Student: How does a nanobody grip helices where greasy and aromatic side chains lie among glutamines and charged groups? It has to cover the former without leaving the latter short of partners. Our target is a phage head morphogenesis domain-containing protein from Mycobacteriales.

The target sequence is MTPGELAEQFELYVDQLGDKLSVALIAAYEQWQAGTLTTAEFEAVFIQLVGTMNAYARTGADWLGSVYLASTPKGTTLVTVAGETARLADAAATLVALLDTADDLKTQLDRIGRNEPTEAAQQQLVHTYNVHEVPGYRRRLNAGACELCVWLQKKHLDPEGIGYIYPTDKLMHRHTGCRCTPVPATRIERTAA

The starting nanobody is QVQLQESGGGLVQAGGSLRLSCAASGYTVSNNIMAWYRQAPGKEREFVAAILPGGATLYADSVKGRFTISRDNAKNTVYLQMNSLKPEDTAVYYCAAFGFRPFGFYDYWGQGTQVTVSS

Folding the sequences together gives this model.
């Protein structure tokens, strides 16, 4: 598997999860607005659906990274995120307290649905690299990368254009909606300066 | 290998009740999203109910208040209690689950169990 194939499979995977989560969150919201789902039921569905999709995102990212590294996936390589349920509960409470328009709230739910599993997958992929003692990784832009992601890549590029190489104990710089793939540095090549 | 086996379908009069079961193997129901779908002749498969790992449930509007999804983690089994059945509930009922495989996210389906509600 090439670095380009890794990034392609990562994008396909996070897009599948994001599409499913966004659709499900909006459907739950519509039932809540129609009164067929109570506020408590909507909050519970939000927390558990997002949390479950994040767990799937981590499992799949660990598998993808392990296959790329020609390693067997290990159950102990999965990230444990302290306070995720509490953070999601706070997010749900904030959403139900907002008096924004239905279109604004659907837009926010779509962003949450696409961002949550992507971030979970990105974090897990870096963690998997760390567990397998990969020396570093770099940002790979995916199709449709925003100008901020392009700027982050260029700002950290070395003169050879290889890109900034992160240590695996540091998370890749990201913003909401970032879909860039962490890709292992197969060999650290440095220019004698 | 994930396998889902539905049971408990049959013929019942309108206003009656049935309980469907879905026994899972190769897949832990307590850690995953489990759902029921149904398909009437000549219609698209439609969502009925789901239960999430934390126990939260979601229902289609047409069944809310009449159907209850539940699970027994010790038996690795999901249930659909169907009360106040109507002729329009007549369908094949499918148990569904999600699962990860390398490079993909897959839906798993049972073979289905027929529910027929006579007027």
């Amino acid at each position: 598997m090439t670095p380009g194939e890794l990034a392609e499979q990562f994008e396909l995977y996070v897009d599948q999860l994001g599409d499913k989560l966004s659709v499900a969150l909006i459907a739950a919201y519509e039932q809540w607005q129609a009164g067929t789902l109570t506020t408590a039921e909507f909050e519970a569905v939000f927390i558990q659906l997002v949390g479950t999709m994040n767990a799937y995102a981590r499992t799949g990212a660990d598998w993808l990274g392990s296959v790329y590294l020609a390693s067997t996936p290990k159950g102990t390589t999965l990230v444990t995120v302290a306070g995720e349920t509490a953070r999601l509960a706070d997010a749900a409470a904030t959403l139900v307290a907002l008096l924004d328009t239905a279109d604004d709230l659907k837009t926010q739910l779509d962003r949450i649905g696409r961002n949550e599993p992507t971030e979970a997958a990105q974090q897990q992929l870096v963690h998997t690299y760390n567990v397998h003692e990969v020396p570093g990784y770099r940002r790979r832009l995916n199709a449709g990368a925003c100008e901020l992601c392009v700027w982050l890549q260029k700002k950290h590029l070395d003169p050879e254009g290889i890109g900034y190489i992160y240590p695996t104990d540091k998370l890749m710089h990201r913003h909401t909606g970032c879909r860039c793939t962490p890709v292992p540095a197969t060999r650290i090549e440095r220019t004698a300066a | 290998q994930v396998q889902l086996q539905e049971s408990g379908g049959g013929l019942v009069q309108a206003g009656g009740s049935l309980r469907l079961s879905c026994a899972a193997s190769g897949y832990t129901v307590s850690n995953n999203i489990m759902a029921w779908y149904r398909q009437a002749p000549g219609k698209e498969r439609e969502f009925v109910a789901a239960i999430l790992p934390g126990g939260a449930t979601l229902y289609a509007d047409s069944v809310k208040g009449r159907f209850t999804i539940s699970r027994d983690n010790a038996k690795n089994t999901v249930y659909l209690q169907m009360n106040s059945l109507k002729p329009e509930d007549t369908a094949v009922y499918y148990c569904a689950a999600f699962g990860f495989r390398p490079f993909g996210f897959y839906d798993y389906w049972g073979q289905g169990t027929q529910v027929t509600v006579s007027s």

Tutor: Every structure and outcome here is computed, with no laboratory measurement behind it. Numbering runs sequentially along each chain, not by an antibody scheme, and mutations always belong to the binder.

Student: Thr28, in CDR1, has no steady target contact. How does p.Thr28Ser affect the favourability of binding?

Tutor: It is predicted to go up, and this becomes the working design. Ser28 makes no steady contact either, but binder Phe105 gains a backbone hydrogen bond to target Gln16, suggesting an indirect effect.

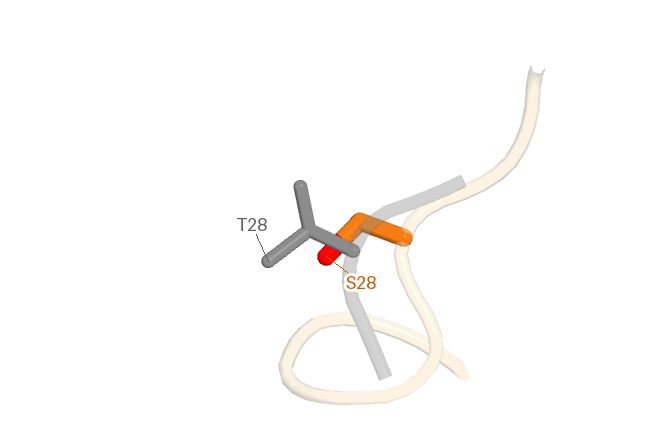
The site of p.Thr28Ser, old side chain gray and new orange, with no target residue (blue in other close-ups) near enough to draw. Dashes in these pictures mark polar contacts in a single prediction; the discussion ignores those that don't recur across predictions.

Student: In CDR3, Phe98 grazes target Lys20 and Tyr56, Phe103 meets target Met1 and Val67, and Phe105 lies against target Tyr13, Gln16, Leu17, Lys20 and Tyr56. Do p.Phe98Tyr, p.Phe103Gln and p.Phe105Gln make a better or worse binder?

Tutor: A far worse one, by prediction, with no reliable placement on the target. Losing nonpolar surface probably hurts, though no single mutation can be blamed.

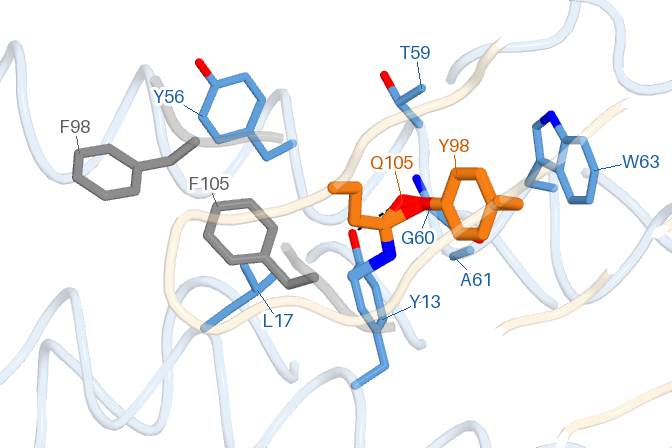
Mutations p.Phe105Gln and p.Phe98Tyr, with target Tyr13, Leu17, Tyr56 and Trp63.

Student: Asn32, in CDR1, touches and hydrogen-bonds to target Tyr56. Does p.Asn32Leu cost us anything?

Tutor: Yes, much predicted binding is lost, and the pose becomes uncertain. Leucine's side chain cannot make that hydrogen bond, which may matter in this design.

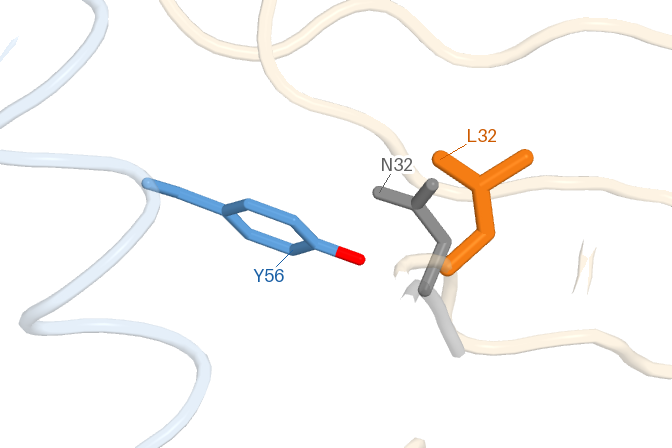
Mutation p.Asn32Leu, overlaid on the earlier pose, with target Tyr56.

Student: In CDR2, Pro53 rests on target Thr52, and Gly54 has a backbone hydrogen bond to target Gln48. Do p.Pro53Phe and p.Gly54Asn, with p.Asn32Leu, raise, lower or preserve binding?

Tutor: They lower predicted binding sharply, leaving no dependable pose. Since p.Asn32Leu does that alone, we learn little about its companions.

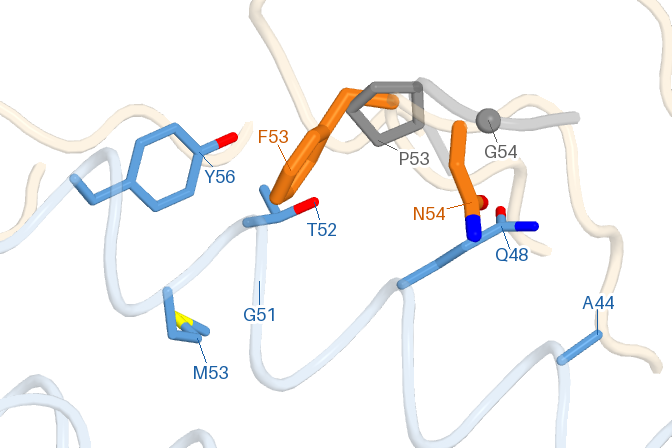
Mutations p.Pro53Phe and p.Gly54Asn, overlaid on the earlier pose, with target Gln48, Thr52 and Tyr56.

Student: Binder Ala56, in CDR2, touches target Val45 and bonds through its backbone to target Gln48. How does binding respond to p.Ala56Val with p.Asn32Leu?

Tutor: Its computed favourability goes far down. Valine brings no rescue, and without a trustworthy structure its own effect is unclear.

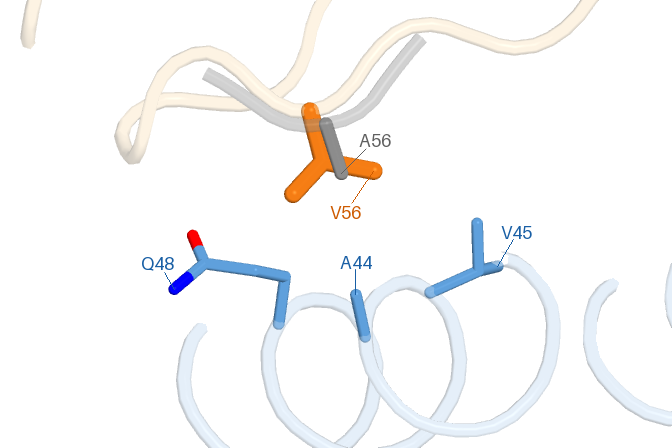
Mutation p.Ala56Val, with target Ala44, Val45 and Gln48.

Student: Phe100, in CDR3, covers target Tyr13, Thr59, Gly60 and Trp63, beside binder Phe105's patch. Is the binder better or worse with p.Phe100Gln and p.Phe105Leu?

Tutor: Far worse in the prediction, with no settled pose. Removing both rings may leave too much of this nonpolar surface uncovered.

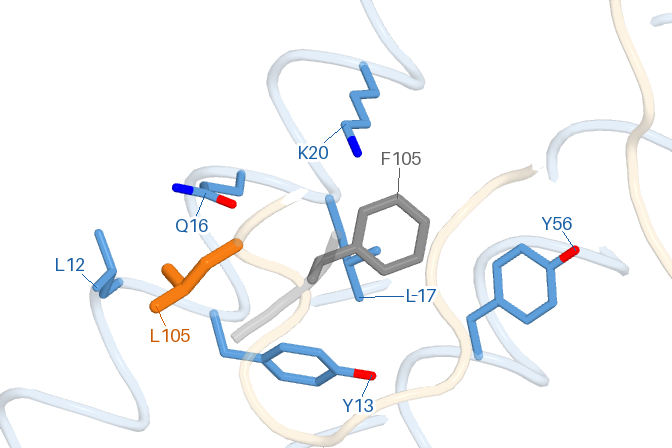
Mutation p.Phe105Leu, with target Tyr13, Gln16, Leu17, Lys20 and Tyr56.

Student: Tyr27, in CDR1, just brushes target Tyr56. Is there a cost to p.Tyr27Glu with p.Phe100Leu and p.Phe105Val, which replace those same rings?

Tutor: Yes, a large predicted loss, and no clear docking. The smaller side chains may pack poorly, but the new charge could also contribute.

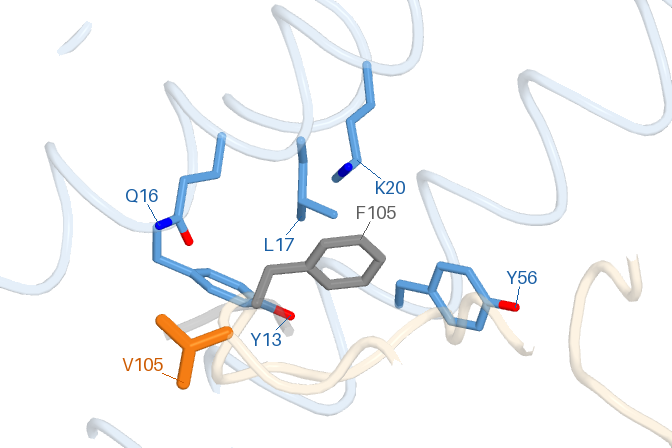
Mutation p.Phe105Val, overlaid on the earlier pose, with target Tyr13, Leu17 and Tyr56.

Student: Val29, in CDR1, has no consistent target partner. Does p.Val29Phe raise, lower or preserve binding?

Tutor: It greatly lowers modelled binding, and the placement becomes unreliable. Target contacts don't explain this.

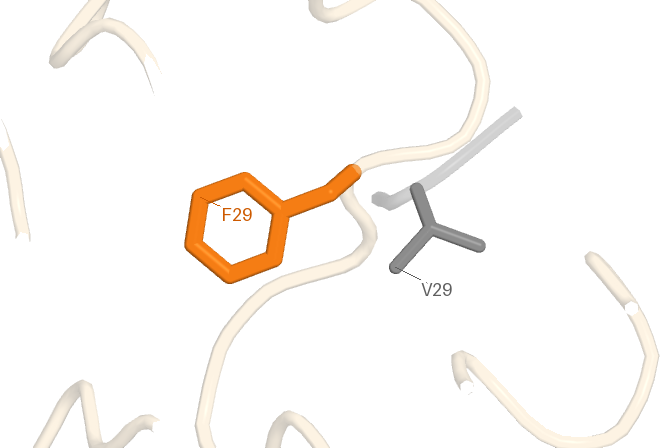
Mutation p.Val29Phe, overlaid on the earlier pose, with no target residue near enough to draw.

Student: Leu52, in CDR2, sits against target Gln48 and Leu49, Gly54 bonds to that glutamine, and Pro102, in CDR3, meets target Trp63. How do p.Leu52Asp, p.Gly54Thr and p.Pro102Val affect favourability?

Tutor: It is predicted to fall steeply, with no convincing pose. A charge beside target Leu49 is plausibly costly, though either other mutation could distort a loop.

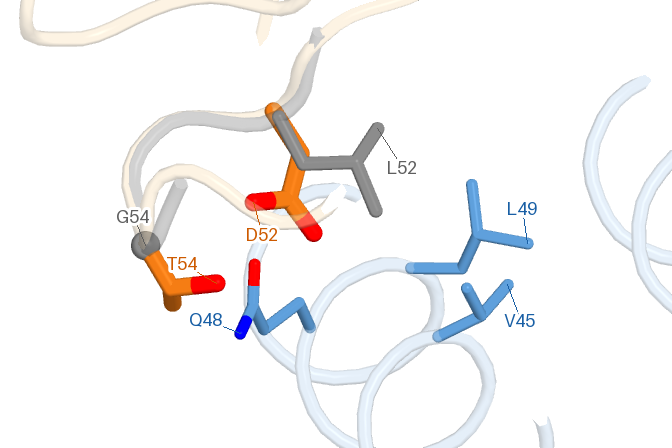
Mutations p.Leu52Asp and p.Gly54Thr, overlaid on the earlier pose, with target Val45, Gln48 and Leu49.

Student: Would you assess p.Gly54Gln alone, at that backbone contact with target Gln48?

Tutor: A much worse binder is expected, and its position is unresolved. This turn may have little room for a long side chain.

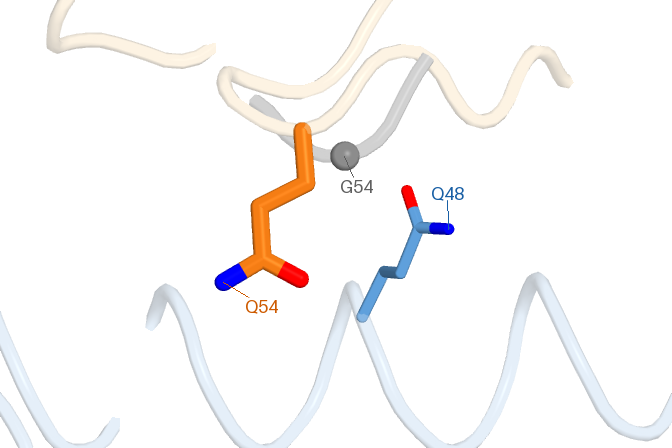
Mutation p.Gly54Gln, with target Gln48.

Student: Gly54 still bonds to target Gln48, Phe98 skims target Lys20 and Tyr56, and Phe100 covers the patch around target Trp63. Do p.Gly54Ala, p.Phe98Met and p.Phe100Pro cost us anything?

Tutor: No, predicted binding gains, and all three enter the working design. Ala54 only grazes target Gln48, which binder Pro53 now contacts. Met98 lies against target Lys20 and Met53, and Pro100 against target Tyr56. Binder Phe103 leaves target Met1 and Val67, and binder Phe105 loses its backbone bond. Flexible methionine and rigid proline may reseat CDR3, but the credit cannot be divided.

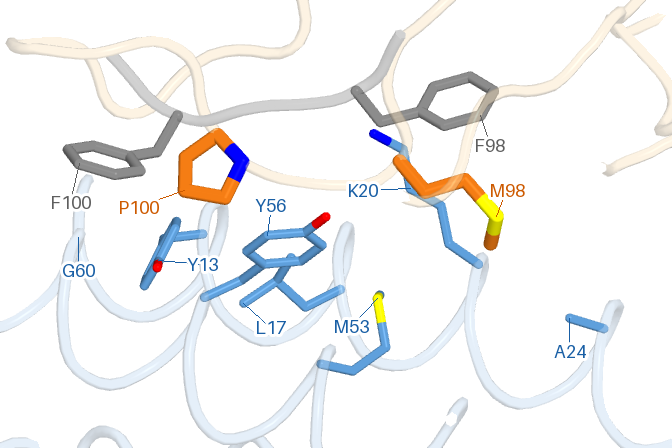
Mutations p.Phe100Pro and p.Phe98Met, with target Tyr13, Lys20, Met53 and Tyr56.

Student: Asn32 retains its hydrogen bond to target Tyr56. Does p.Asn32Leu raise, lower or preserve binding in this setting?

Tutor: It lowers predicted binding severely, giving no credible pose. This design also appears to rely on the asparagine.

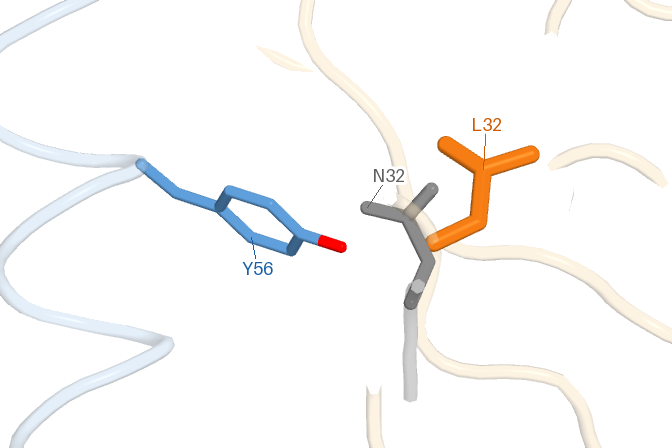
Mutation p.Asn32Leu, with target Tyr56.

Student: Asn31, in CDR1, lacks a steady contact, while Phe105 now rests on target Trp63 and Leu64. What happens to favourability with p.Asn31Ile and p.Phe105Leu?

Tutor: It goes up in the prediction, and both join the working design. Ile31 finds no steady partner, while Leu105 keeps those contacts and adds target Gln9, Tyr13 and Gly60. Leucine may fit this location better than a flat ring, though its effect isn't isolated.

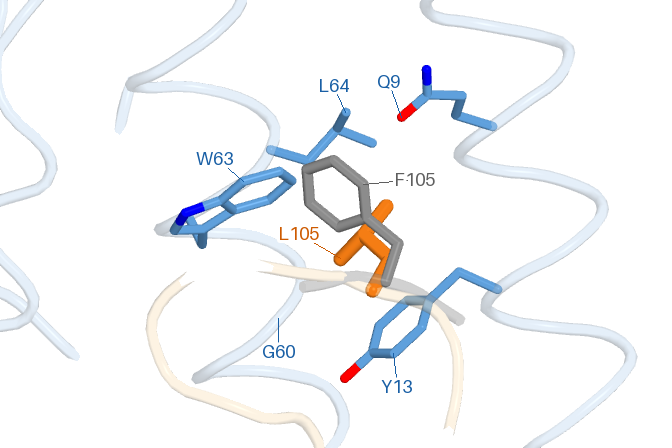
Mutation p.Phe105Leu, with target Gln9, Tyr13, Gly60, Trp63 and Leu64.

Student: With Leu105 in that patch, Phe103 brushing target Trp63 and Asn32 bonded to target Tyr56, do p.Asn32Leu, p.Phe103Leu and p.Leu105Ile make a better or worse binder?

Tutor: A far worse one is predicted, in a shifted pose. Leu32 hardly reaches target Tyr56, and Leu103 meets target Gln9, Trp63 and Leu64. Ile105 contacts target Leu17, Lys20, Met53 and Tyr56, with a backbone bond to Gln16. Binder Ile33, Phe47 and Leu52 lose target Met53, Val23 and Val45 respectively, while other contacts form. That exchange doesn't readily explain the drop.

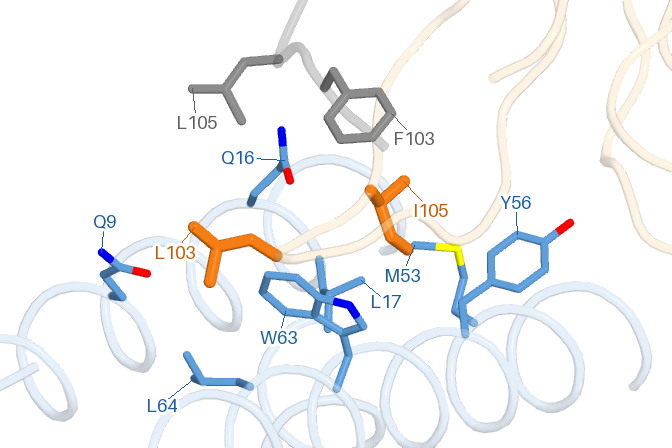
Mutations p.Leu105Ile and p.Phe103Leu, with the old binder overlaid on the new pose, and target Gln9, Leu17, Tyr56 and Trp63.

Student: Gly104, in CDR3, lightly touches target Trp63. Does p.Gly104Arg cost any binding?

Tutor: Yes, a great deal by prediction, and no reliable pose emerges. As currently arranged, the loop may need glycine's small size or flexibility.

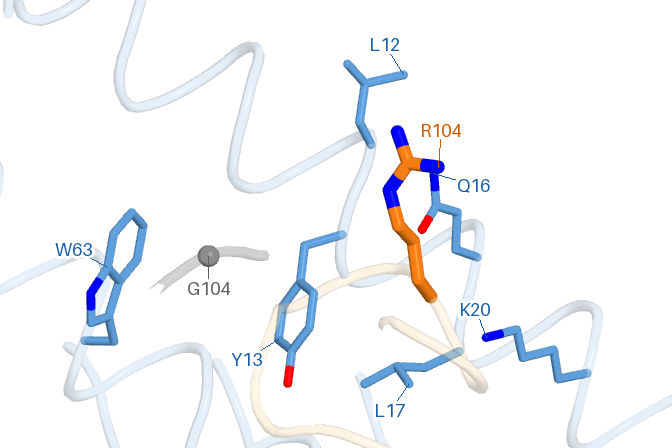
Mutation p.Gly104Arg, overlaid on the earlier pose, with target Leu12, Tyr13, Gln16 and Trp63.

Student: Val29 remains without a partner, Asn32 bonds to target Tyr56, and Gly104 skims target Trp63. Do p.Val29Phe, p.Asn32Leu and p.Gly104Arg together raise, lower or preserve binding?

Tutor: They raise predicted binding and enter the working design, although each is very harmful where it appears alone. The pose shifts: Arg104 hydrogen-bonds to target Gln9 and lies along target Leu12, Leu32 grazes target Tyr56, and Phe29 has no steady contact. Binder Ile31 gains a backbone bond to target Tyr56, binder Ile33 packs against that tyrosine, and binder Pro53 meets target Thr52. The three contacts lost in the previous shift disappear here too. Perhaps the combination allows a seating that suits arginine's long stem and polar tip.

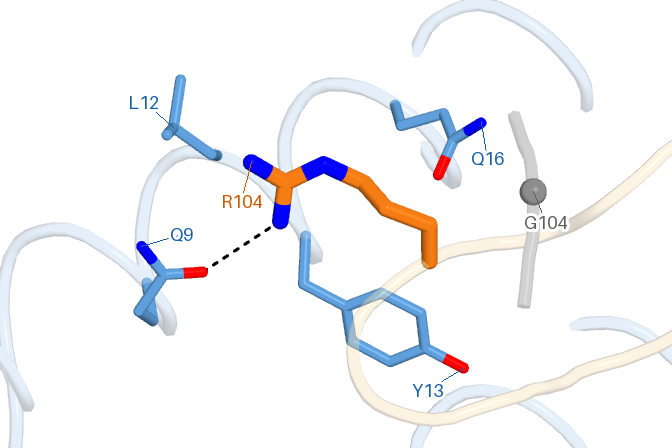
Mutation p.Gly104Arg, with the old binder overlaid on the new pose, and target Gln9, Leu12, Tyr13 and Gln16.

Student: Gly55, in CDR2, makes a backbone hydrogen bond to target Gln48. How is favourability affected by p.Gly55Ala?

Tutor: It is essentially unaffected in the prediction, so the working design keeps glycine. Ala55 makes the same bond, suggesting that a methyl group fits but adds little.

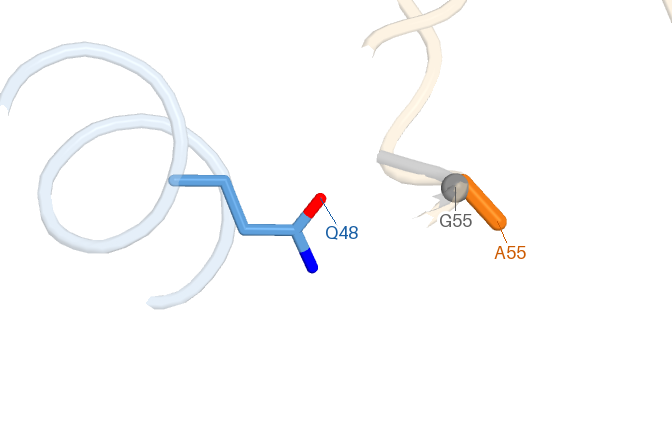
Mutation p.Gly55Ala, with target Gln48.

Student: Which design comes out best overall?

Tutor: The one carrying p.Thr28Ser, p.Val29Phe, p.Asn31Ile, p.Asn32Leu, p.Gly54Ala, p.Phe98Met, p.Phe100Pro, p.Gly104Arg and p.Phe105Leu. It is predicted to bind far better than the start, with a confidently modelled interface.

Its sequence is QVQLQESGGGLVQAGGSLRLSCAASGYSFSILIMAWYRQAPGKEREFVAAILPAGATLYADSVKGRFTISRDNAKNTVYLQMNSLKPEDTAVYYCAAMGPRPFRLYDYWGQGTQVTVSS

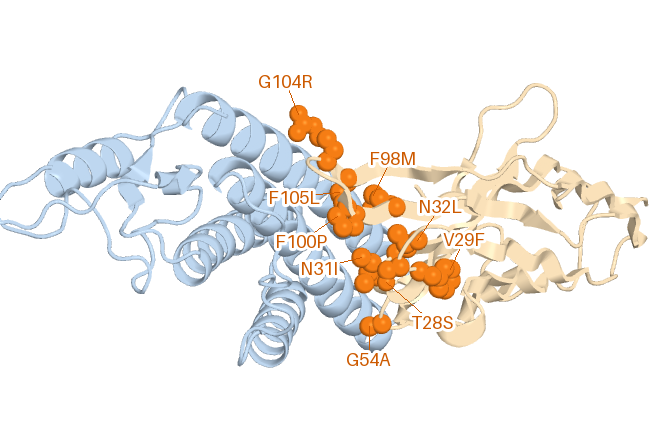
The whole final complex, target pale blue and binder pale orange, with side chains that differ from the start as orange spheres.

Student: So what does this target want from a binder?

Tutor: The predictions favour a nonpolar centre. Binder Ile33, Pro100 and Leu105 gather around target Tyr56, which also takes backbone hydrogen bonds from binder Ile31, Ile33 and Met98. Binder Pro102 and Phe103 extend the cover over target Trp63, Leu64 and Val67. In CDR2, they favour leucines at 52 and 58, against target Leu49 and Val45, and small residues at 54 to 56, where the backbone bonds to target Gln48.

Polar partners complete the interface: binder Arg104 with target Gln9, binder Asp61 with target Gln31 and Thr36, and salt bridges from binder Lys64 and Asp107 to target Glu41 and Lys20 respectively. Of these, only position 104 is ever varied.

The predictions disfavour a long side chain like glutamine at binder position 54, and combinations that put polar groups in place of nonpolar CDR2 or CDR3 contacts. They favour binder Phe29, Leu32 and Arg104 as a set, so avoid introducing any of them alone.